# Designing a minibinder for a bacterial DUF985 domain-containing protein

Target sequence: MTKNAQYWIDKLDLQKHPEGGYYRENYRCLDMVNNDNFLAKYNGARNASTAIYYLLLNDEFSAFHLLKSDEIFHFYSGSSLDVHIINSQGDYQLIKLGNNPEENEVLQLVIPQNSWFAAAVSQPNSYSLIGCTVAPGFDFNDFTLGKKEDLLKIFPQHQTIIERFTYD

Starting minibinder: MLVPSQREWFQRLYEAMLEQAEEAGSSREMEELMREFRRQLDEGQPPRYLLRLFARWQRALDEQ

The predicted pose of the binder on its target:
């Protein structure tokens, strides 16, 4: 029997996320990383890692944003997720996170630090359930939300995808 | 309107904005954006409005 989005929202006790979809942080390592050479760019200590469940519905998207740390997406259930990545050199990739290698989907995806990334569910009337791990762990001081005007100035060659996945 | 989980998320974001402003100093523009962010958060304005204010605030921080 195919599980729908509401099943996972209830089963995993997911909460509505401000950027769209639903999430819950289920792990935050209490060990702190504070190596001066590694953490100079973080301007402070960080938890060693964090993990969340994230569920996105087809009628929403995760807007372009950037983290100072690497993030790993792990596919769990539903439709594949289209992940749009613009790296620090301005190169664009579209990667499908999902469970069908026949369709060139990957089960696990590393989004390198300082990349801009956005996401949307591939299929209409569906959802994607994934895990997101961040190491060093997520902190709001490491998060930058993409603004259309700024991203278009930096990456005019990617206008279409930037306009689709920003709020302005 | 903001639901409780969204309100909590934005409250944590606002606290991070305060920490960054304390460390870096605040321009007049940043102070105005933070006051407006706080006001809209208290009113429960839609997430997209708060996210737009945050993005403008981050630009102001980067430019000072």
């Amino acid at each position: 029997m195919t599980k729908n989005a509401q099943y996972w929202i209830d089963k995993l006790d997911l909460q509505k996320h401000p950027e769209g979809g639903y999430y819950r942080e289920n792990y935050r390592c209490l060990d702190m990383v504070n190596n001066d050479n590694f953490l100079a760019k973080y301007n402070g200590a960080r938890n060693a890692s964090t993990a969340i469940y994230y569920l996105l519905l087809n009628d929403e998207f995760s807007a372009f944003h950037l983290l100072k740390s690497d993030e790993i997406f792990h596919f769990y259930s539903g439709s594949s997720l289209d992940v749009h990545i613009i790296n620090s050199q301005g190169d664009y990739q579209l990667i499908k996170l999902g469970n069908n290698p026949e369709e060139n989907e990957v089960l696990q995806l590393v989004i390198p630090q300082n990349s801009w990334f956005a996401a949307a569910v591939s299929q209409p009337n569906s959802y994607s359930l994934i895990g997101c791990t961040v190491a060093p762990g997520f902190d709001f001081n490491d998060f930058t939300l993409g603004k259309k005007e700024d991203l278009l100035k930096i990456f005019p060659q990617h206008q279409t995808i930037i306009e689709r996945f920003t709020y302005d | 309107m903001l639901v409780p989980s969204q309100r909590e998320w934005f409250q944590r974001l606002y606290e991070a904005m305060l920490e960054q402003a304390e460390e870096a100093g605040s321009s007049r523009e940043m102070e105005e954006l933070m006051r407006e962010f706080r006001r809209q958060l208290d009113e429960g304005q839609p997430p997209r409005y708060l996210l737009r204010l945050f993005a403008r605030w981050q630009r102001a921080l980067d430019e000072q």

All structures and binding effects described here are computed predictions, and none has been measured.

## Step 1: F10Y, L13F and F54L

In the binder's first helix, F10 rests on target P18 and L13 on target F140. F54, in its third helix, lies against target F143 and L145.

Changing all three is predicted to be severely damaging. No reliable bound arrangement emerges, and the fault cannot be pinned on one swap. The starting sequence remains the working design.

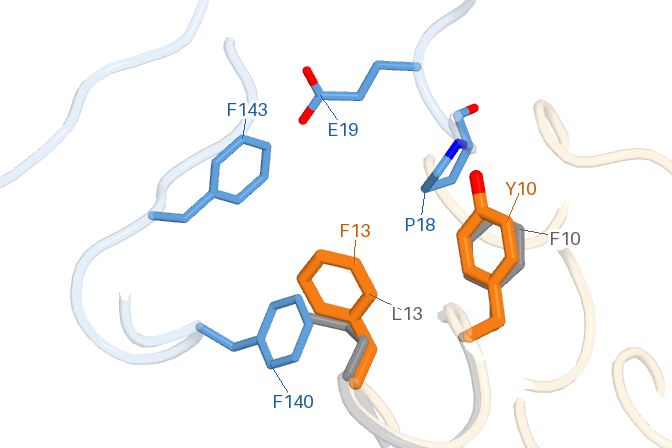
L13F and F10Y near target P18, E19, F140 and F143, with old side chains in gray, new ones in orange and target residues in blue. These views use one predicted model apiece and draw its polar contacts as dashes; the text counts only contacts that most of the models share.

## Step 2: L13Y, E23H and P47L

Binder L13 touches target F140, E23 hydrogen-bonds to target N43, and P47 meets target P18.

The trio is predicted to do heavy damage, leaving the binder's placement uncertain, and is dropped. Tyrosine may crowd the space beside F140, though either other swap could be responsible.

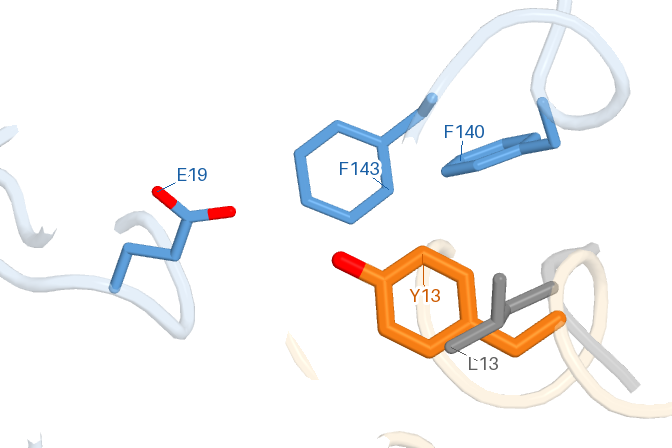
L13Y overlaid on the working design's pose, beside target E19, F140 and F143.

## Step 3: P47M, R56Y and Q58P

In the third helix, P47 contacts target P18, while R56 only grazes target K147. Q58 lies against target T144 and hydrogen-bonds to the backbone of F143 and L145.

This set is set aside as highly damaging in the prediction, with no convincing complex. Proline is a plausible culprit, since it disrupts helices and cannot make glutamine's side-chain hydrogen bonds.

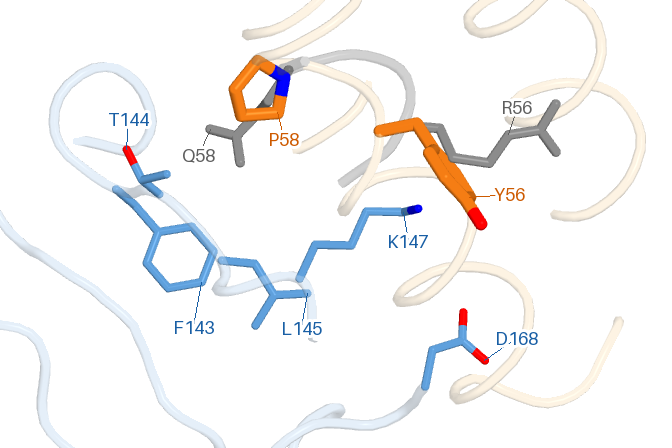
Q58P and R56Y overlaid on the working design's pose, near target F143, T144, L145, K147 and D168.

## Step 4: F10L

The ring of binder F10 sits against target P18.

Leucine is predicted to be tolerated, with essentially no change. It still reaches P18, suggesting that a nonpolar side chain serves here without being aromatic. The working design keeps F10.

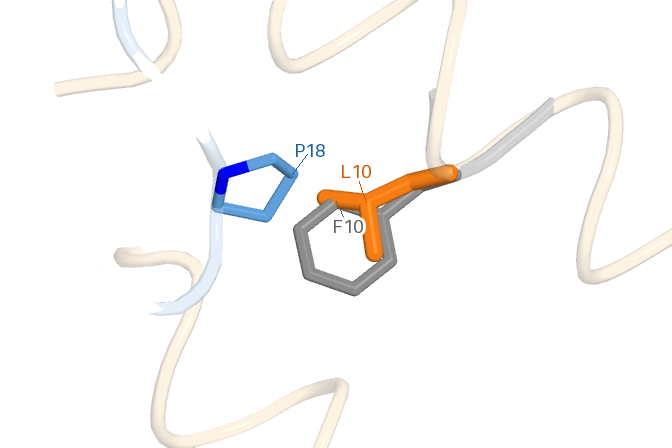
F10L next to target P18.

## Step 5: Q6K, R12K and E23I

Binder Q6 lies along target K16 and P18, R12 leans on target F140, and E23 hydrogen-bonds to target N43.

Predicted damage is severe, no dependable pose remains, and the swaps are discarded. Lysine at 6 may be repelled by K16, and isoleucine cannot keep the bond to N43, but these effects are not separated.

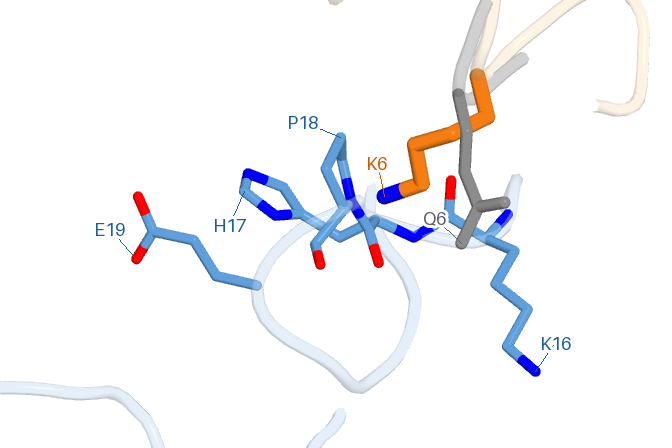
Q6K overlaid on the working design's pose, near target K16, H17, P18 and E19.

## Step 6: A16G

The methyl group of binder A16 touches target F140.

Removing it is predicted to be very damaging, and the binder has no clear placement. Glycine probably costs both a small nonpolar contact and some helix stability, so alanine stays.

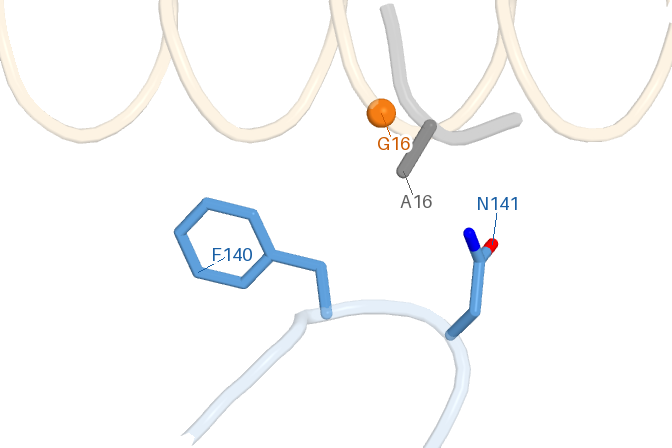
A16G beside target F140 and N141.

## Step 7: Q20N

Binder Q20 rests against target N141 and hydrogen-bonds to it.

The swap is predicted to be damaging and is not kept. N20 hardly reaches N141, likely because it is one carbon shorter. The binder's R12 contact with F140 and E23 bond to N43 also vanish, although R59 gains contact with target K147.

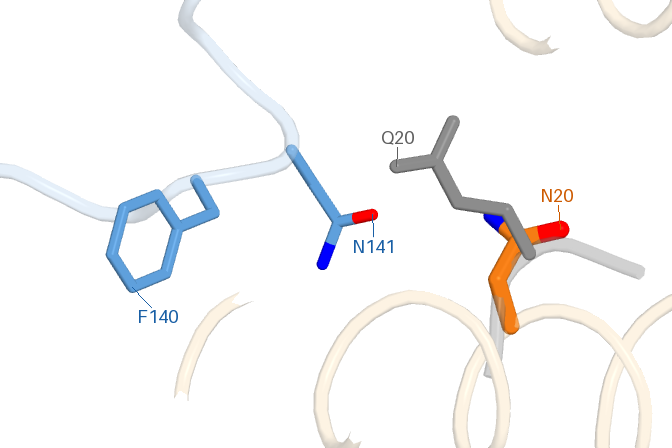
Q20N beside target F140 and N141.

## Step 8: S5Q, W9M and P47H

Binder S5 touches target Q15 and hydrogen-bonds to the K16 backbone. W9 spans target H17, P18, Y23 and F140, and P47 also meets P18.

Together these are predicted to be strongly damaging, yielding no trustworthy complex, and the working design stands. Methionine may be a poor substitute for tryptophan's broad ring, though it is not tested alone.

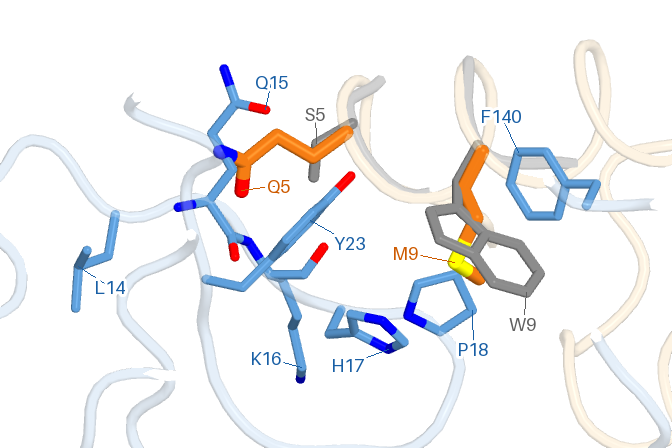
W9M and S5Q overlaid on the working design's pose, near target L14 through P18, Y23 and F140.

## Step 9: L13H, Q58V and R59K

Binder L13 contacts target F140, and Q58 bonds to the target backbone at F143 and L145. R59 forms salt bridges with target E149 and D150, but sits near the positive K147.

Severe damage is predicted, with the pose unresolved, so none is adopted. Histidine adds polarity beside F140 and valine gives up Q58's hydrogen bonds, either of which could matter.

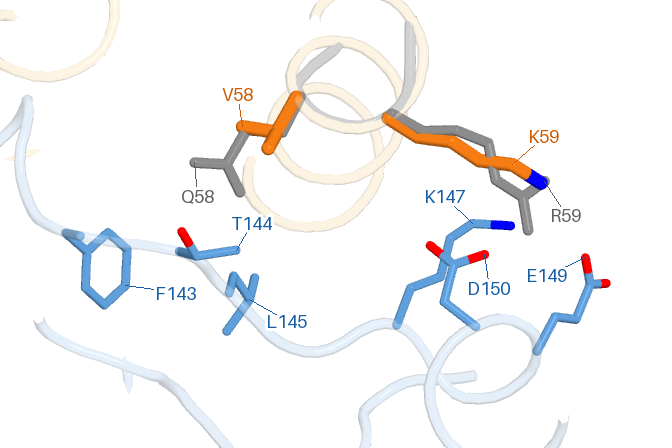
R59K and Q58V overlaid on the working design's pose, near target F143, T144, L145, K147, E149 and D150.

## Step 10: F10Y, R12K and E19Y

Binder F10 and R12 touch target P18 and F140 respectively, while the binder's E19 only brushes target N141.

This combination is also predicted to be very damaging and is dropped. No credible pose forms, and the original contacts offer no clear explanation.

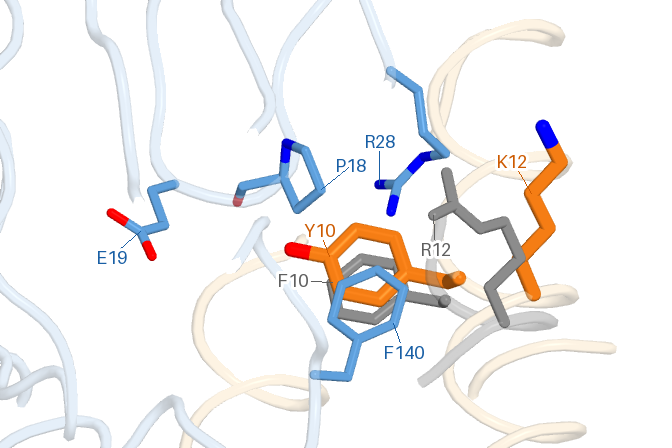
F10Y and R12K near target P18, E19, R28 and F140.

## Step 11: R59S

Binder R59 pairs with the acidic target residues E149 and D150, close to the like charge of K147.

Serine is predicted to be strongly advantageous, and it enters the working design. S59 hydrogen-bonds to D150, and both salt bridges are gone. Relieving repulsion from K147 with a short, neutral side chain seems to outweigh their loss.

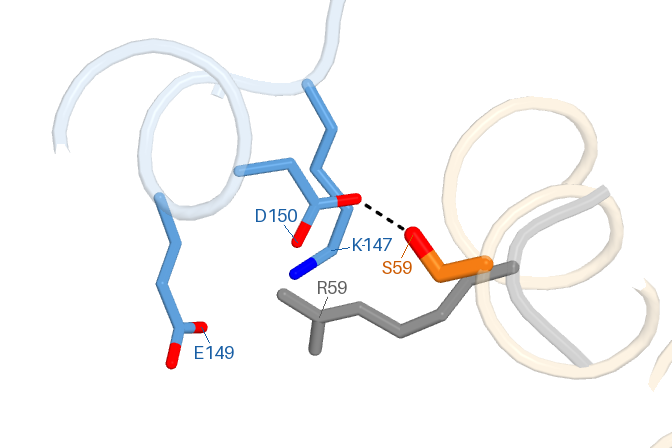
R59S near target K147, E149 and D150.

## Step 12: S5T, Q58L and S59Y

Binder S5 and Q58 both hydrogen-bond to the target backbone, and the new S59 bonds to target D150.

Against the updated working design, the set is predicted to be highly damaging, and it is rejected. The pose becomes uncertain, perhaps because leucine cannot make Q58's bonds or tyrosine is too bulky beside D150.

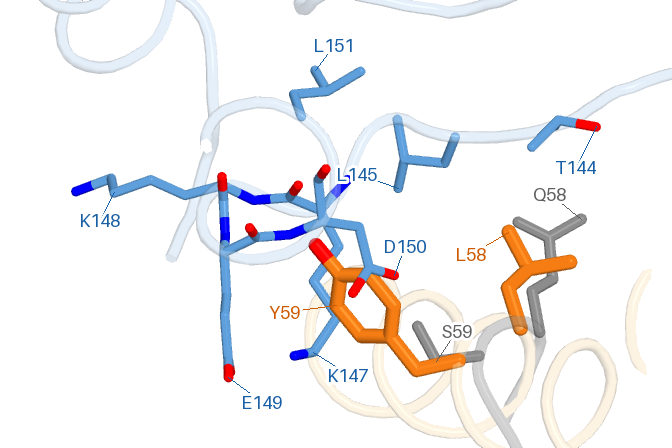
Q58L and S59Y overlaid on the working design's pose, near target T144, L145 and K147 through L151.

## Step 13: R12P

Binder R12 leans on target F140 from the middle of the first helix.

Proline is predicted to be severely damaging, leaving no reliable complex, so arginine stays. Lacking a backbone NH, proline probably distorts the helix that presents W9, L13 and A16 to F140.

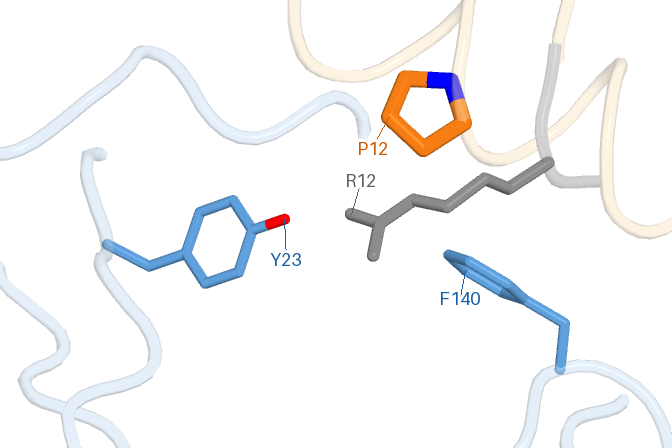
R12P near target Y23 and F140.

## Step 14: Q58N

The amide of binder Q58 reaches the backbone of target F143 and L145.

Shortening it is predicted to do major damage, with no well-defined pose, and Q58 is retained. Asparagine offers the same chemistry, so reach is the likely problem. This also makes the loss of Q58 a stronger suspect in steps 3, 9 and 12.

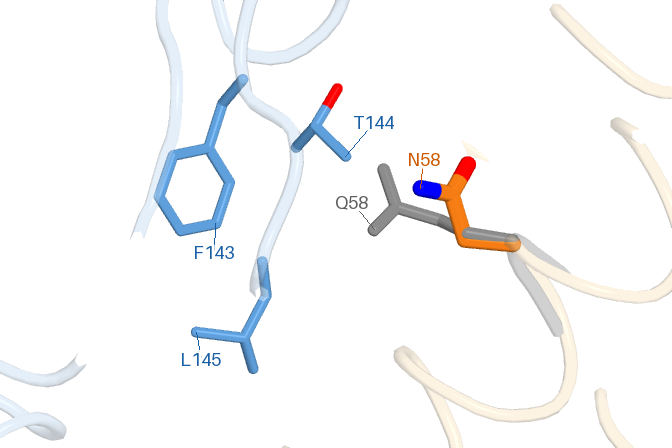
Q58N overlaid on the working design's pose, beside target F143, T144 and L145.

## Step 15: Q6E, R12K and R56D

In the working design, Q6 touches target K16 and P18 and hydrogen-bonds to the H17 backbone. R12 rests on target F140, and R56 skims target K147.

The three are predicted to be advantageous, and all are carried forward. E6 keeps its contacts with K16 and P18 but loses the hydrogen bond, K12 still meets F140, and D56 forms a salt bridge with K147. Placing acids near two target lysines plausibly helps, although no single swap can be credited. R12K, also present in steps 5 and 10, is evidently acceptable in this company.

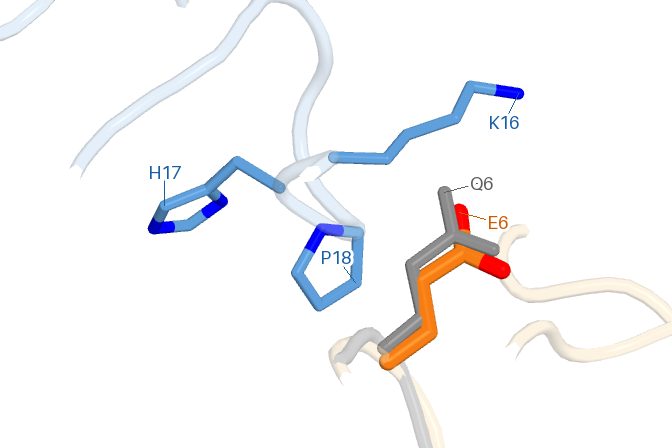
Q6E near target K16, H17 and P18.

## Step 16: R48V, L51F and A55W

Binder R48 lies on target Y167, and L51 touches target E19, L145 and Y167. A55 makes only faint contact with target L145 and K147.

These swaps are predicted to be very damaging and are not kept. V48 has no stable target contact, and F51 trades Y167 for P18. W55 reaches L145, K147, Y167 and D168 and bonds to the G146 backbone, while binder W9 gains target Y23.

However, Q58 loses its bond to F143 and S59 its bond to D150. The larger rings may displace the helix enough to break those polar contacts.

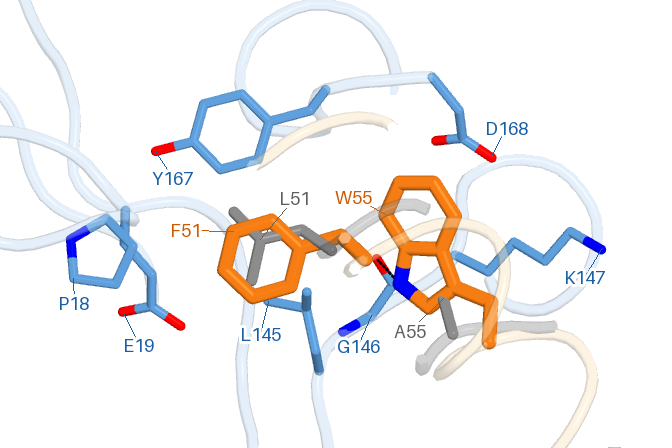
L51F and A55W near target P18, E19, L145, G146, K147, Y167 and D168.

## The final design

The best design is the one from step 15, carrying Q6E, R12K, R56D and R59S. Its modelled interface is confident, and it is predicted to be a large improvement on the start.

Final sequence: MLVPSEREWFQKLYEAMLEQAEEAGSSREMEELMREFRRQLDEGQPPRYLLRLFADWQSALDEQ

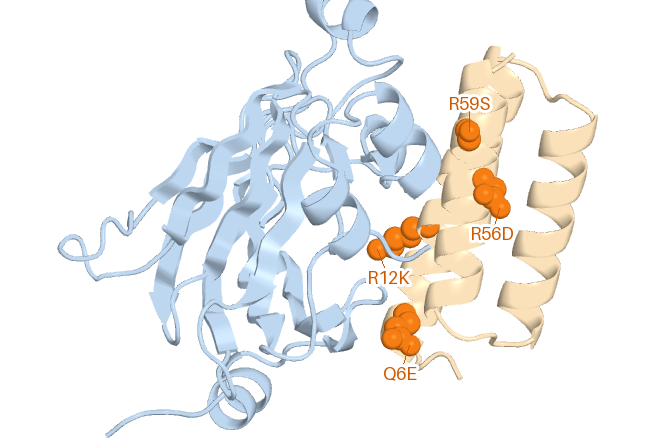
The final complex, with the target in pale blue, the binder in pale orange and the changed side chains as orange spheres.

## What this target wants

The predictions favor nonpolar coverage of target P18 and F140, supplied mainly by binder W9, F10, L13, A16 and the stem of K12. Leucine can also serve at 10. On the third helix, L51 and F54 cover target L145 and its neighbors.

They also favor polar groups of the right length: glutamine at 20 for target N141, and especially at 58 for the backbone of F143 and L145. Near target K147, a small, neutral serine at 59 has the clearest support. Acids at 6 and 56, facing K16 and K147, are favored as part of a group.

The predictions argue against shortening either glutamine, putting proline at 12 or glycine at 16, and keeping arginine at 59. Larger rings at 51 and 55 also deserve caution, since their added contacts come with lost hydrogen bonds in the one variant that tries them.